Interviewer: The target is immunity protein 53 of a bacterial polymorphic toxin system: MTKFERNILAKEPIIWTGDLDDDCTARWAGLMLRSEWMDDNWWWWAVYDMQKGETTIDDSNEYDNSFIGGEAARTKAEEVAKKYIEIILHTDEV

The starting minibinder is: QERERIKRLFKEALKELGFPELAEIYFDKNIFPSFRRWASKNGYLAIDGKFYPTSKPSSNVSDETFQKLYKKYRELKKLLKERLKEKQ

A model of the two together, with the target as the first chain:
């Protein structure tokens, strides 16, 4: 996927599918965003670049913010995804 | 309690299916998220309750073995969630 194609796709809203109370996914701008219930007030989230071999961009295991609720976990994953795409779109070199 | 018992059952499933080292590394708060990271590292993503191997598997774990682990993972998480609701 080219930088141009990512830019077009990044203008679309992030849409979550699946079960928002248990296990949900969003596919956006060549990324996969994931969120999943693990325990009370403990949602896992992750962001992968599906165009770079399913590389993990970031996930909640790297932080002490595991007490995020489901909506907060989705919001965090979206924030990470948007920052990553902004970096890609504004990087002129490989 | 319930949380510890259910996570112990998942550790036993890991040992039974041939992953005793994995069963020992994340005991307290991290066994389910650690399984998620381990699955991704081994080339498997689980999306919306469905299992998808990635294009780049990184270990010698068979698809059949991973499917058994993922099924147990899903069952035990669901059981934990149900038991926590009953206590409220």
């Amino acid at each position: 996927m080219t930088k141009f194609e990512r830019n077009i796709l990044a203008k679309e809203p992030i849409i979550w599918t699946g079960d928002l109370d248990d296990d949900c996914t969003a596919r956006w701008a060549g990324l996969m965003l994931r969120s999943e219930w693990m325990d009370d007030n403990w949602w896992w989230w992750a962001v992968y670049d599906m165009q770079k071999g399913e590389t993990t961009i970031d996930d909640s295991n790297e932080y002490d913010n595991s007490f995020i609720g489901g909506e907060a976990a989705r919001t965090k994953a979206e924030e990470v995804a948007k920052k990553y795409i902004e970096i890609i779109l504004h990087t002129d070199e490989v | 309690q319930e949380r510890e018992r259910i996570k112990r059952l998942f550790k036993e499933a890991l040992k039974e299916l041939g992953f005793p080292e994995l069963a020992e590394i994340y005991f307290d708060k991290n066994i389910f998220p650690s399984f998620r990271r381990w699955a991704s590292k081994n080339g498997y993503l689980a999306i919306d309750g469905k299992f998808y191997p990635t294009s780049k598997p990184s270990s010698n774990v068979s698809d059949e073995t991973f499917q058994k682990l993922y099924k147990k993972y899903r069952e035990l998480k669901k059981l934990l969630k149900e038991r926590l609701k009953e206590k409220q």

Designer: All structures and binding effects here are computed rather than measured, and could be wrong.

Interviewer: Suppose F32Q were introduced into the binder. What would happen to its binding?

Designer: It would probably weaken. F32, in helix 3, only grazes the target's M38, yet with glutamine the complex has no reliable predicted arrangement. Perhaps the ring supports the binder's own fold; that faint contact explains little.

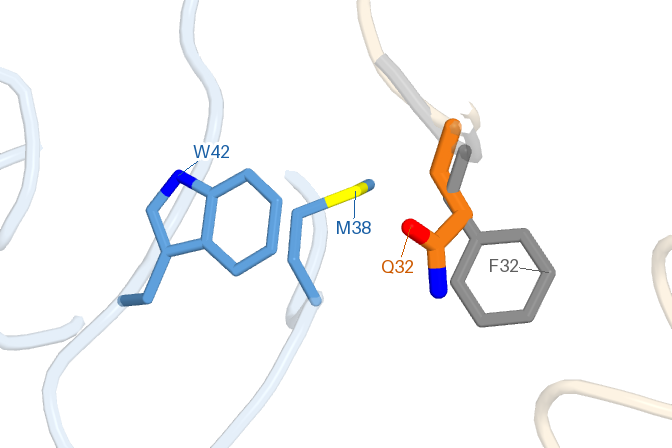
F32Q near the target's M38 and W42, with the old side chain gray, the new one orange and target residues blue. The close-ups each come from a single predicted structure, whose polar contacts are dashed; the text counts only contacts that most of the models share.

Interviewer: State whether R37A with D48Y and Y73W is favourable or unfavourable for binding.

Designer: Unfavourable, by prediction. The mutations remove helix 3's salt bridge from R37 to the target's E62, and replace loop residue D48 and helix 4's Y73, which hydrogen-bond to its T25 and E36. The variant cannot be placed with confidence, and blame cannot be divided.

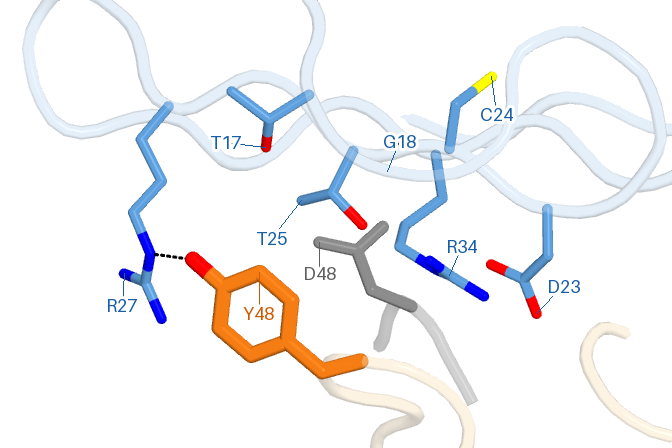
D48Y near the target's D23, T25 and R34.

Interviewer: Can you tell me whether F32Q with L45E and L80M damages the interface?

Designer: Yes, binding likely suffers badly, and the docking is uncertain. Loop residue L45 lay against the target's Y48 and M50, and helix 4's L80 against its W37. Glutamate may suit that greasy loop site poorly, but F32Q already hurts alone.

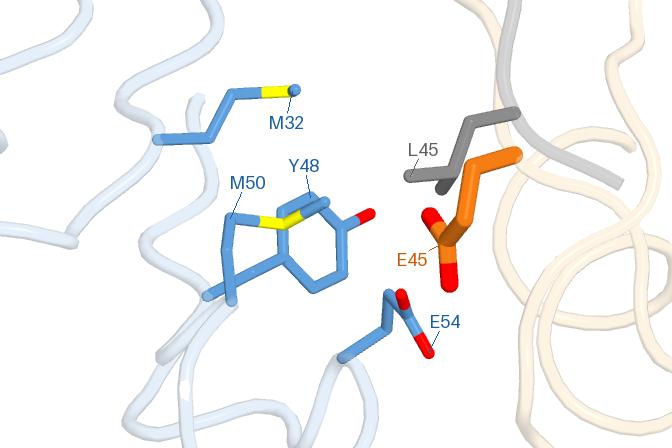
L45E overlaid on the earlier pose, near the target's M32, Y48, M50 and E54.

Interviewer: If the variant with L45Y and D48A were made, would it lose grip on the target?

Designer: No, its predicted grip stays about the same. The larger tyrosine keeps the target's Y48 and M50 and also reaches M32 and E54. Alanine removes a negative charge near its D23 but gives up the hydrogen bond to T25. Gains and losses may cancel; the starting design remains the incumbent.

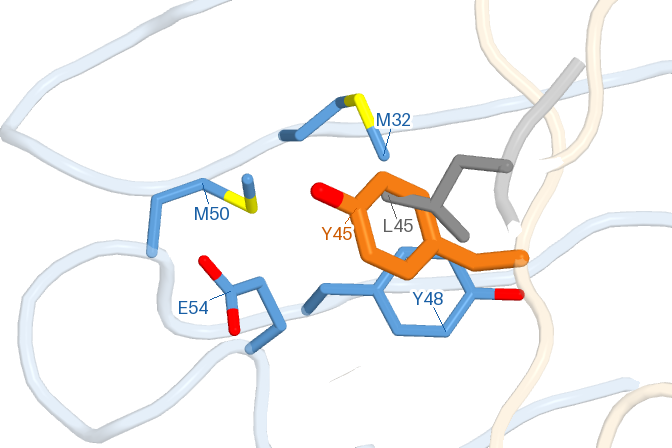
L45Y among the target's M32, Y48, M50 and E54.

Interviewer: Suppose K7Y and R37S were introduced. What would happen to binding?

Designer: It would likely improve, and this variant becomes the incumbent. In helix 1, K7 had no lasting contact, whereas tyrosine hydrogen-bonds to the target's D39. S37 trades the E62 salt bridge for hydrogen bonds to the target's W44 and D59. The smaller residue may let helix 3 sit closer, since the binder's F32, P33 and S40 also gain contacts. Neither mutation can take sole credit.

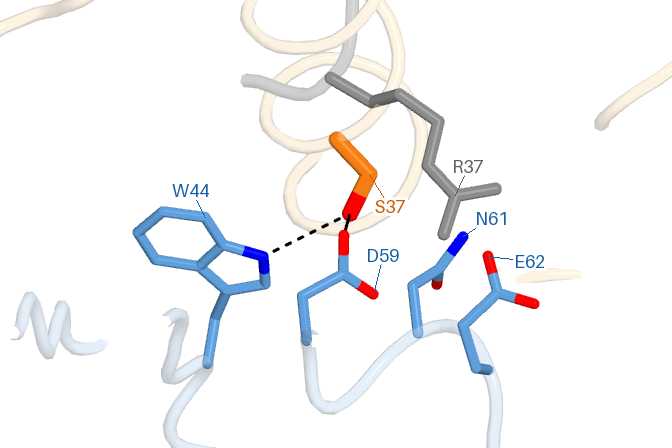
R37S near the target's W44, D59, N61 and E62.

Interviewer: Is F32M with K81R favourable or unfavourable?

Designer: Strongly unfavourable, in the prediction. Methionine still meets the target's M38, and arginine in helix 4 preserves lysine's contacts with its D21, D22 and W37. Elsewhere, the binder's P33 loses the target's W44 and S40 loses Y48. Helix 3 may sit less well, but the mutated residues' own contacts don't explain the drop.

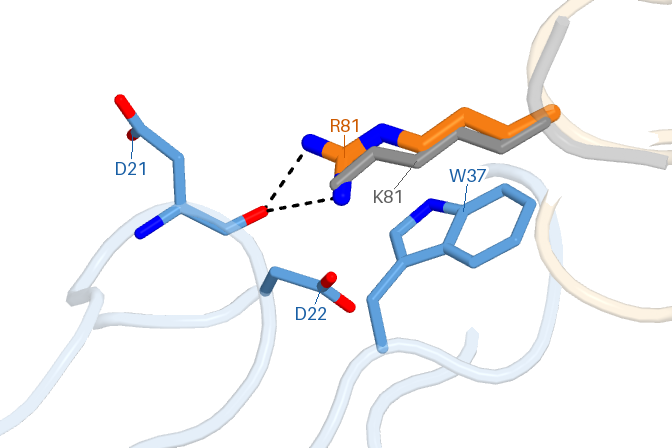
K81R beside the target's D21, D22 and W37.

Interviewer: Would I47P damage the interface?

Designer: No, it likely benefits binding, and it is carried forward. Isoleucine in this loop touched the target's M32. Proline instead rests against its Y48, M50 and E54 and makes a backbone hydrogen bond to R34, while the binder's L45 and A46 give up similar contacts. Proline restricts the backbone, so it plausibly holds the loop in a shape that fits here.

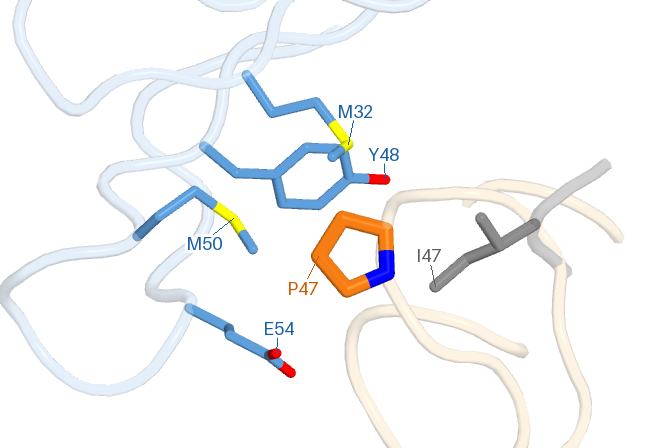
I47P near the target's M32, Y48, M50 and E54, with the old binder overlaid on the new pose.

Interviewer: Would the S40T variant lose grip?

Designer: No, its grip is expected to stay about level. In helix 3, serine's hydrogen bond to the target's Y48 gives way to threonine nestling against that residue, apparently an even trade. The incumbent keeps serine.

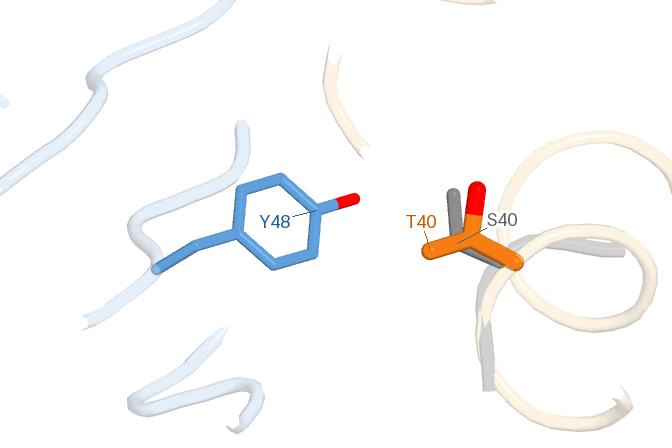
S40T beside the target's Y48.

Interviewer: Suppose S34P and L80M were introduced. What would follow?

Designer: Binding would probably weaken. Position 34 loses its hydrogen bond to the target's N61, while M80 covers its W37 and D39 as leucine did. Proline could also strain helix 3, though this pairing doesn't isolate it.

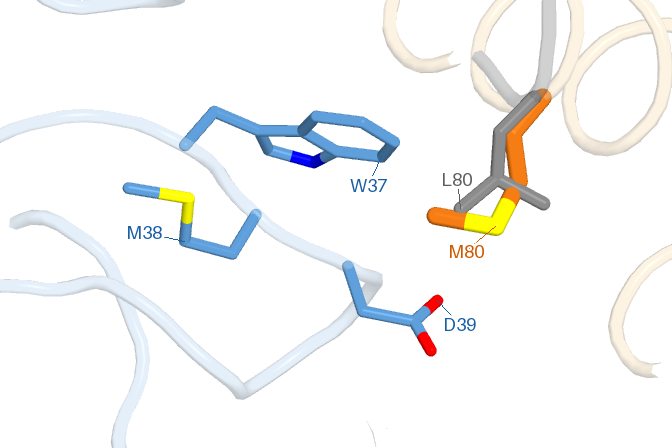
L80M near the target's W37, M38 and D39.

Interviewer: State whether F32Y with K81M is favourable or unfavourable.

Designer: Very unfavourable, as modelled, with no trustworthy placement. Methionine cannot reproduce K81's salt bridge to the target's D22 or its hydrogen bond to the D21 backbone. Tyrosine also adds a polar hydroxyl to the ring that met the target's M38. Either could matter.

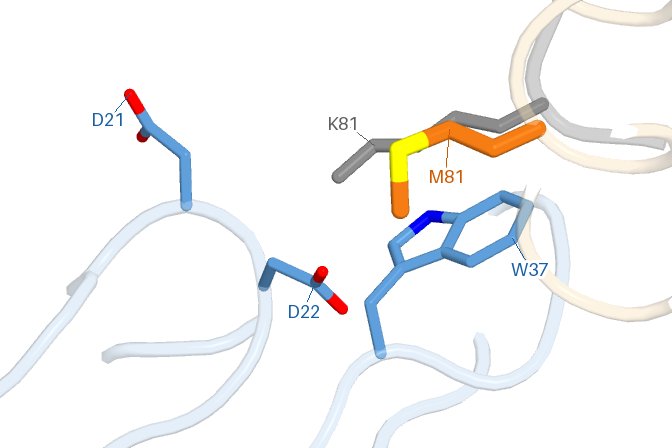
K81M near the target's D21, D22 and W37.

Interviewer: Can you tell me whether Y7K with D48V damages the interface?

Designer: Yes, binding likely suffers greatly, and the binder's position becomes uncertain. The reversion removes the tyrosine that hydrogen-bonds to the target's D39. Valine replaces an aspartate lying against its M32, and branching beside P47 might distort the loop. The two effects cannot be separated.

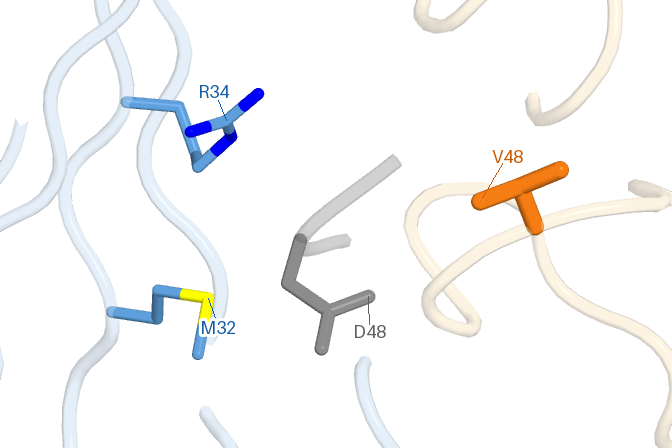
D48V overlaid on the earlier pose, near the target's M32 and R34.

Interviewer: If the variant with Y7L, P33A and Y73R were made, would it lose grip?

Designer: Yes, its predicted grip loosens sharply, leaving no dependable arrangement. Leucine cannot hydrogen-bond to the target's D39, alanine shrinks helix 3's contact with its M38, W42 and W44, and arginine puts a charge where Y73 met M38. Any of these might contribute.

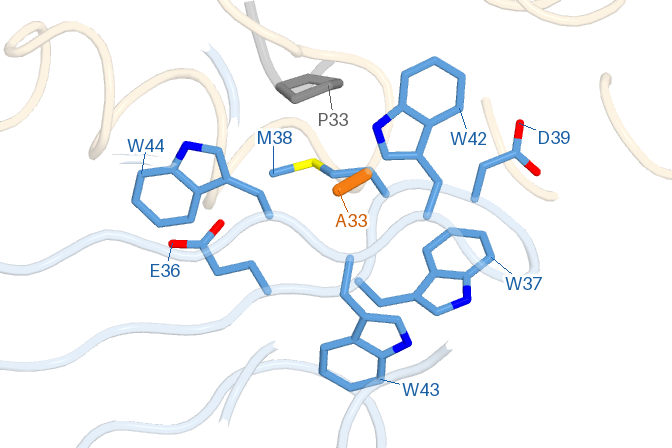
P33A overlaid on the earlier pose, near the target's M38, W42 and W44.

Interviewer: Suppose F32Y and P47V were introduced. What would happen?

Designer: Binding would probably weaken a great deal. Y32 still meets the target's M38, but V47 falls back to its M32, abandoning Y48, M50, E54 and the R34 backbone bond. The binder's S37 also loses its bond to the target's W44. This fits proline organizing the loop, although F32Y may share the blame.

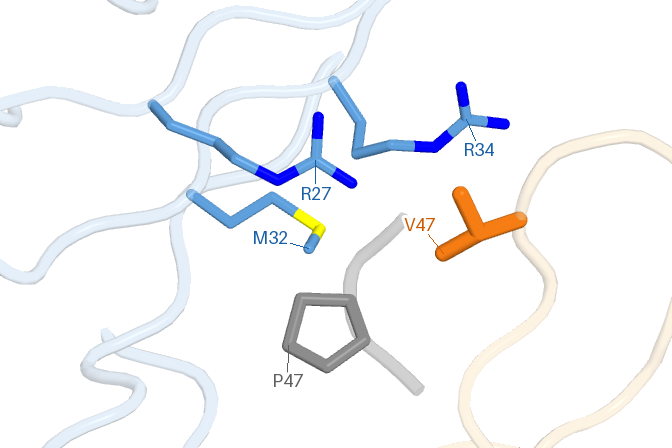
P47V near the target's R27, M32 and R34, with the old binder overlaid on the new pose.

Interviewer: Is R3I with L84Y favourable or unfavourable?

Designer: Unfavourable, the prediction says. Isoleucine in helix 1 forfeits R3's salt bridge to the target's D39. Y84, in helix 4, keeps the target's W37 and D40 and adds a hydrogen bond to D39, which apparently doesn't compensate. That acidic loop seems to prefer a positive partner.

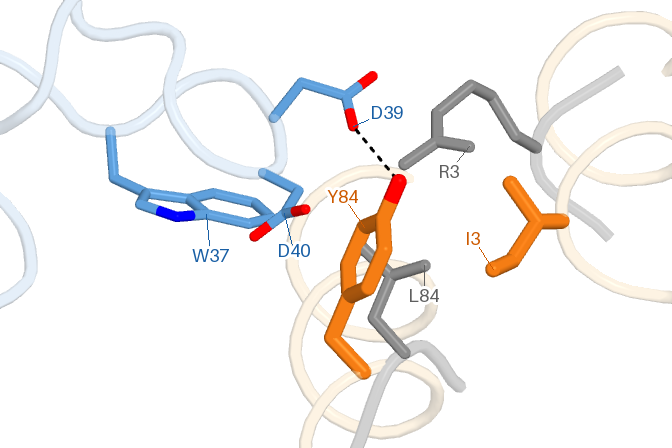
R3I and L84Y around the target's W37, D39 and D40.

Interviewer: Would G49R with L80R and K81R damage the interface?

Designer: Yes, binding likely suffers severely. Loop residue G49 brushed the target's R34, and arginine there finds no stable partner. R80 gains a salt bridge to the target's D39 and R81 keeps one to D22, but the binder shifts, and its R3 and Y7 lose contacts with D39. Added positive charge may simply displace existing interactions.

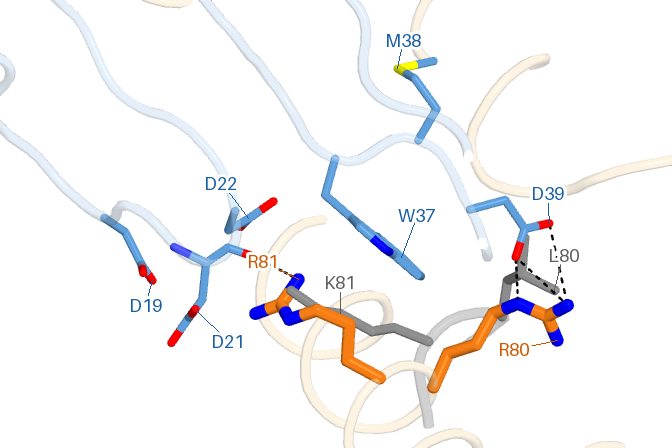
L80R and K81R near the target's D21, D22, W37 and D39.

Interviewer: Would a variant with S37L, S40F and K41L lose grip?

Designer: Yes, its grip is expected to loosen. These hydrophobic replacements in helix 3 erase S37's hydrogen bonds to the target's W44 and D59, S40's to Y48, and K41's salt bridges to D59 and E62. L37 and F40 still touch the target, but this patch seems to need polar partners.

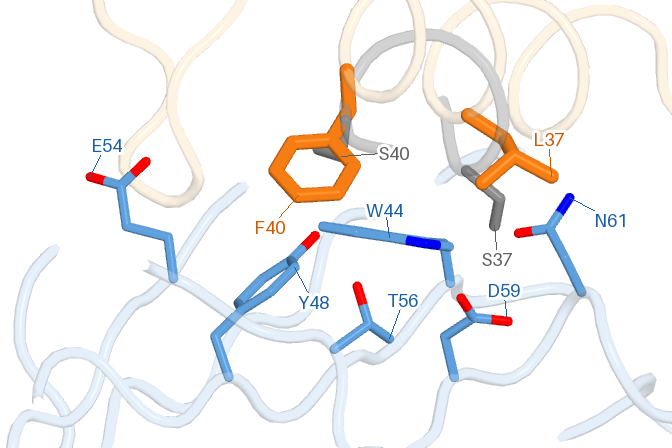
S37L and S40F near the target's W44, Y48, D59 and N61.

Interviewer: Suppose S37A, K41R and K81A were introduced. What would happen?

Designer: Binding would probably weaken. A37 cannot bond to the target's W44 and D59, and A81 keeps its W37 but loses D21 and D22. The binder shifts, with R41 merely skimming the target's N61 instead of bridging to D59 and E62. The lost polar anchors may explain that movement.

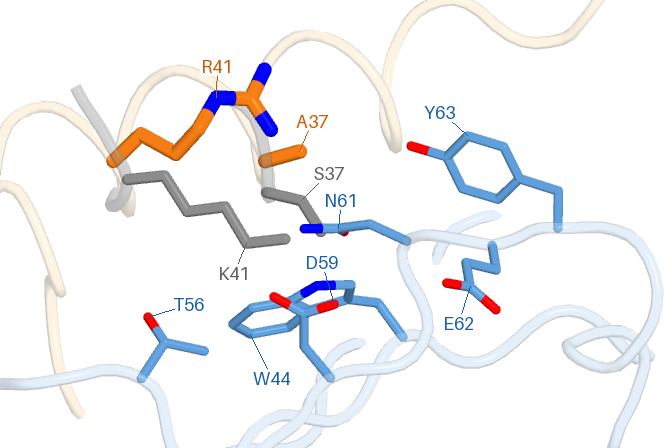
S37A and K41R near the target's W44, D59, N61 and E62.

Interviewer: State whether P33S with S34A and K41R is favourable or unfavourable.

Designer: Favourable, as computed, so this becomes the incumbent. With S37 and K81 present, R41 keeps the salt bridges to the target's D59 and E62 and lies along T56 and E62. S33 retains only the target's W44, and A34 gives up the N61 hydrogen bond, so those former contacts look dispensable here. Arginine's reach and a more regular helix may both help, but neither is isolated.

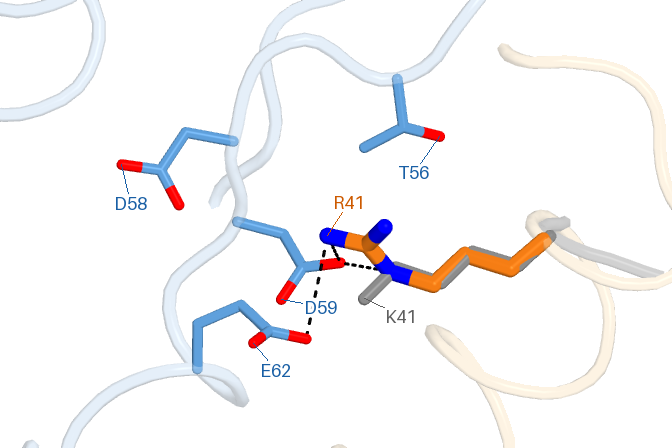
K41R near the target's T56, D58, D59 and E62.

Interviewer: Can you tell me whether R3L with L84W damages the interface?

Designer: Yes, binding likely suffers heavily. The salt bridge from position 3 to the target's D39 disappears again. The bulky W84 reaches its D40 as well as W37, but the binder shifts, pulling F32 off the target's M38 and R41 off T56. Lost charge and added bulk are both plausible causes.

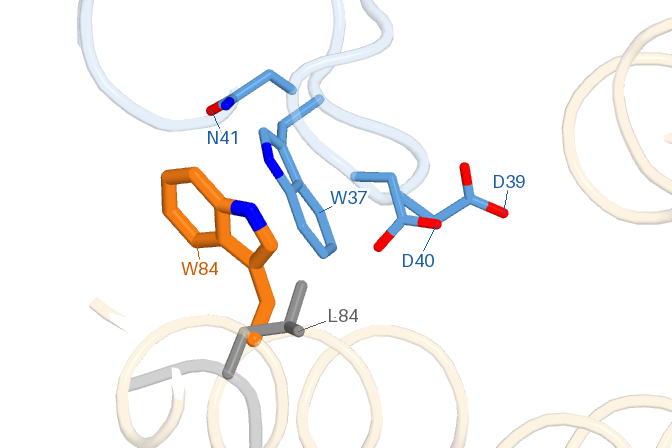
L84W near the target's W37, D39 and D40.

Interviewer: Which design comes out best overall?

Designer: The one carrying K7Y, P33S, S34A, R37S, K41R and I47P. Its modelled interface is confident, and it is predicted to bind far better than the start: QERERIYRLFKEALKELGFPELAEIYFDKNIFSAFRSWASRNGYLAPDGKFYPTSKPSSNVSDETFQKLYKKYRELKKLLKERLKEKQ

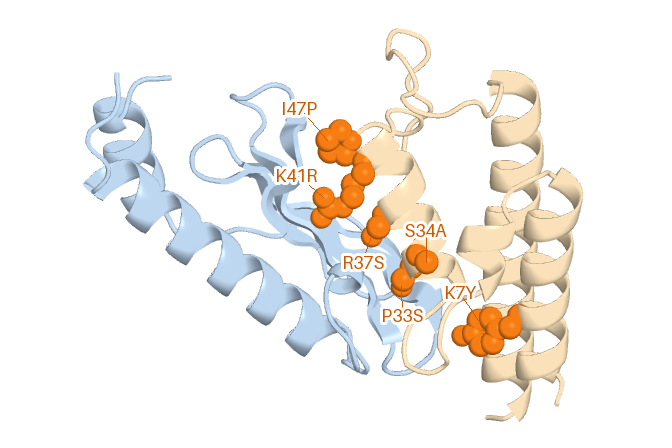
The final complex, with the target pale blue, the binder pale orange and side chains that differ from the start as orange spheres.

Interviewer: What does this target want from a binder?

Designer: The predictions favor positive side chains placed precisely against its acids: the binder's R3 at D39, R36 and K77 at E36, R41 at D59 and E62, and K81 at D22. They also favor hydrogen-bonding partners, with the binder's Y7 facing D39 and a small S37 reaching W44 and D59. Serine or threonine serves at position 40.

For nonpolar contact, they favor the binder's F32 and Y73 against the target's M38, and L80 and L84 against its W37. Proline at loop position 47 fits against the target's Y48 and M50, and is the only gain traced to a single mutation.

They argue against replacing F32, making positions 3, 37, 41 or 81 hydrophobic, enlarging L84, or crowding in arginines, though most of that evidence comes from combined mutations. An extra contact seems worth little if it unseats the rest of the interface.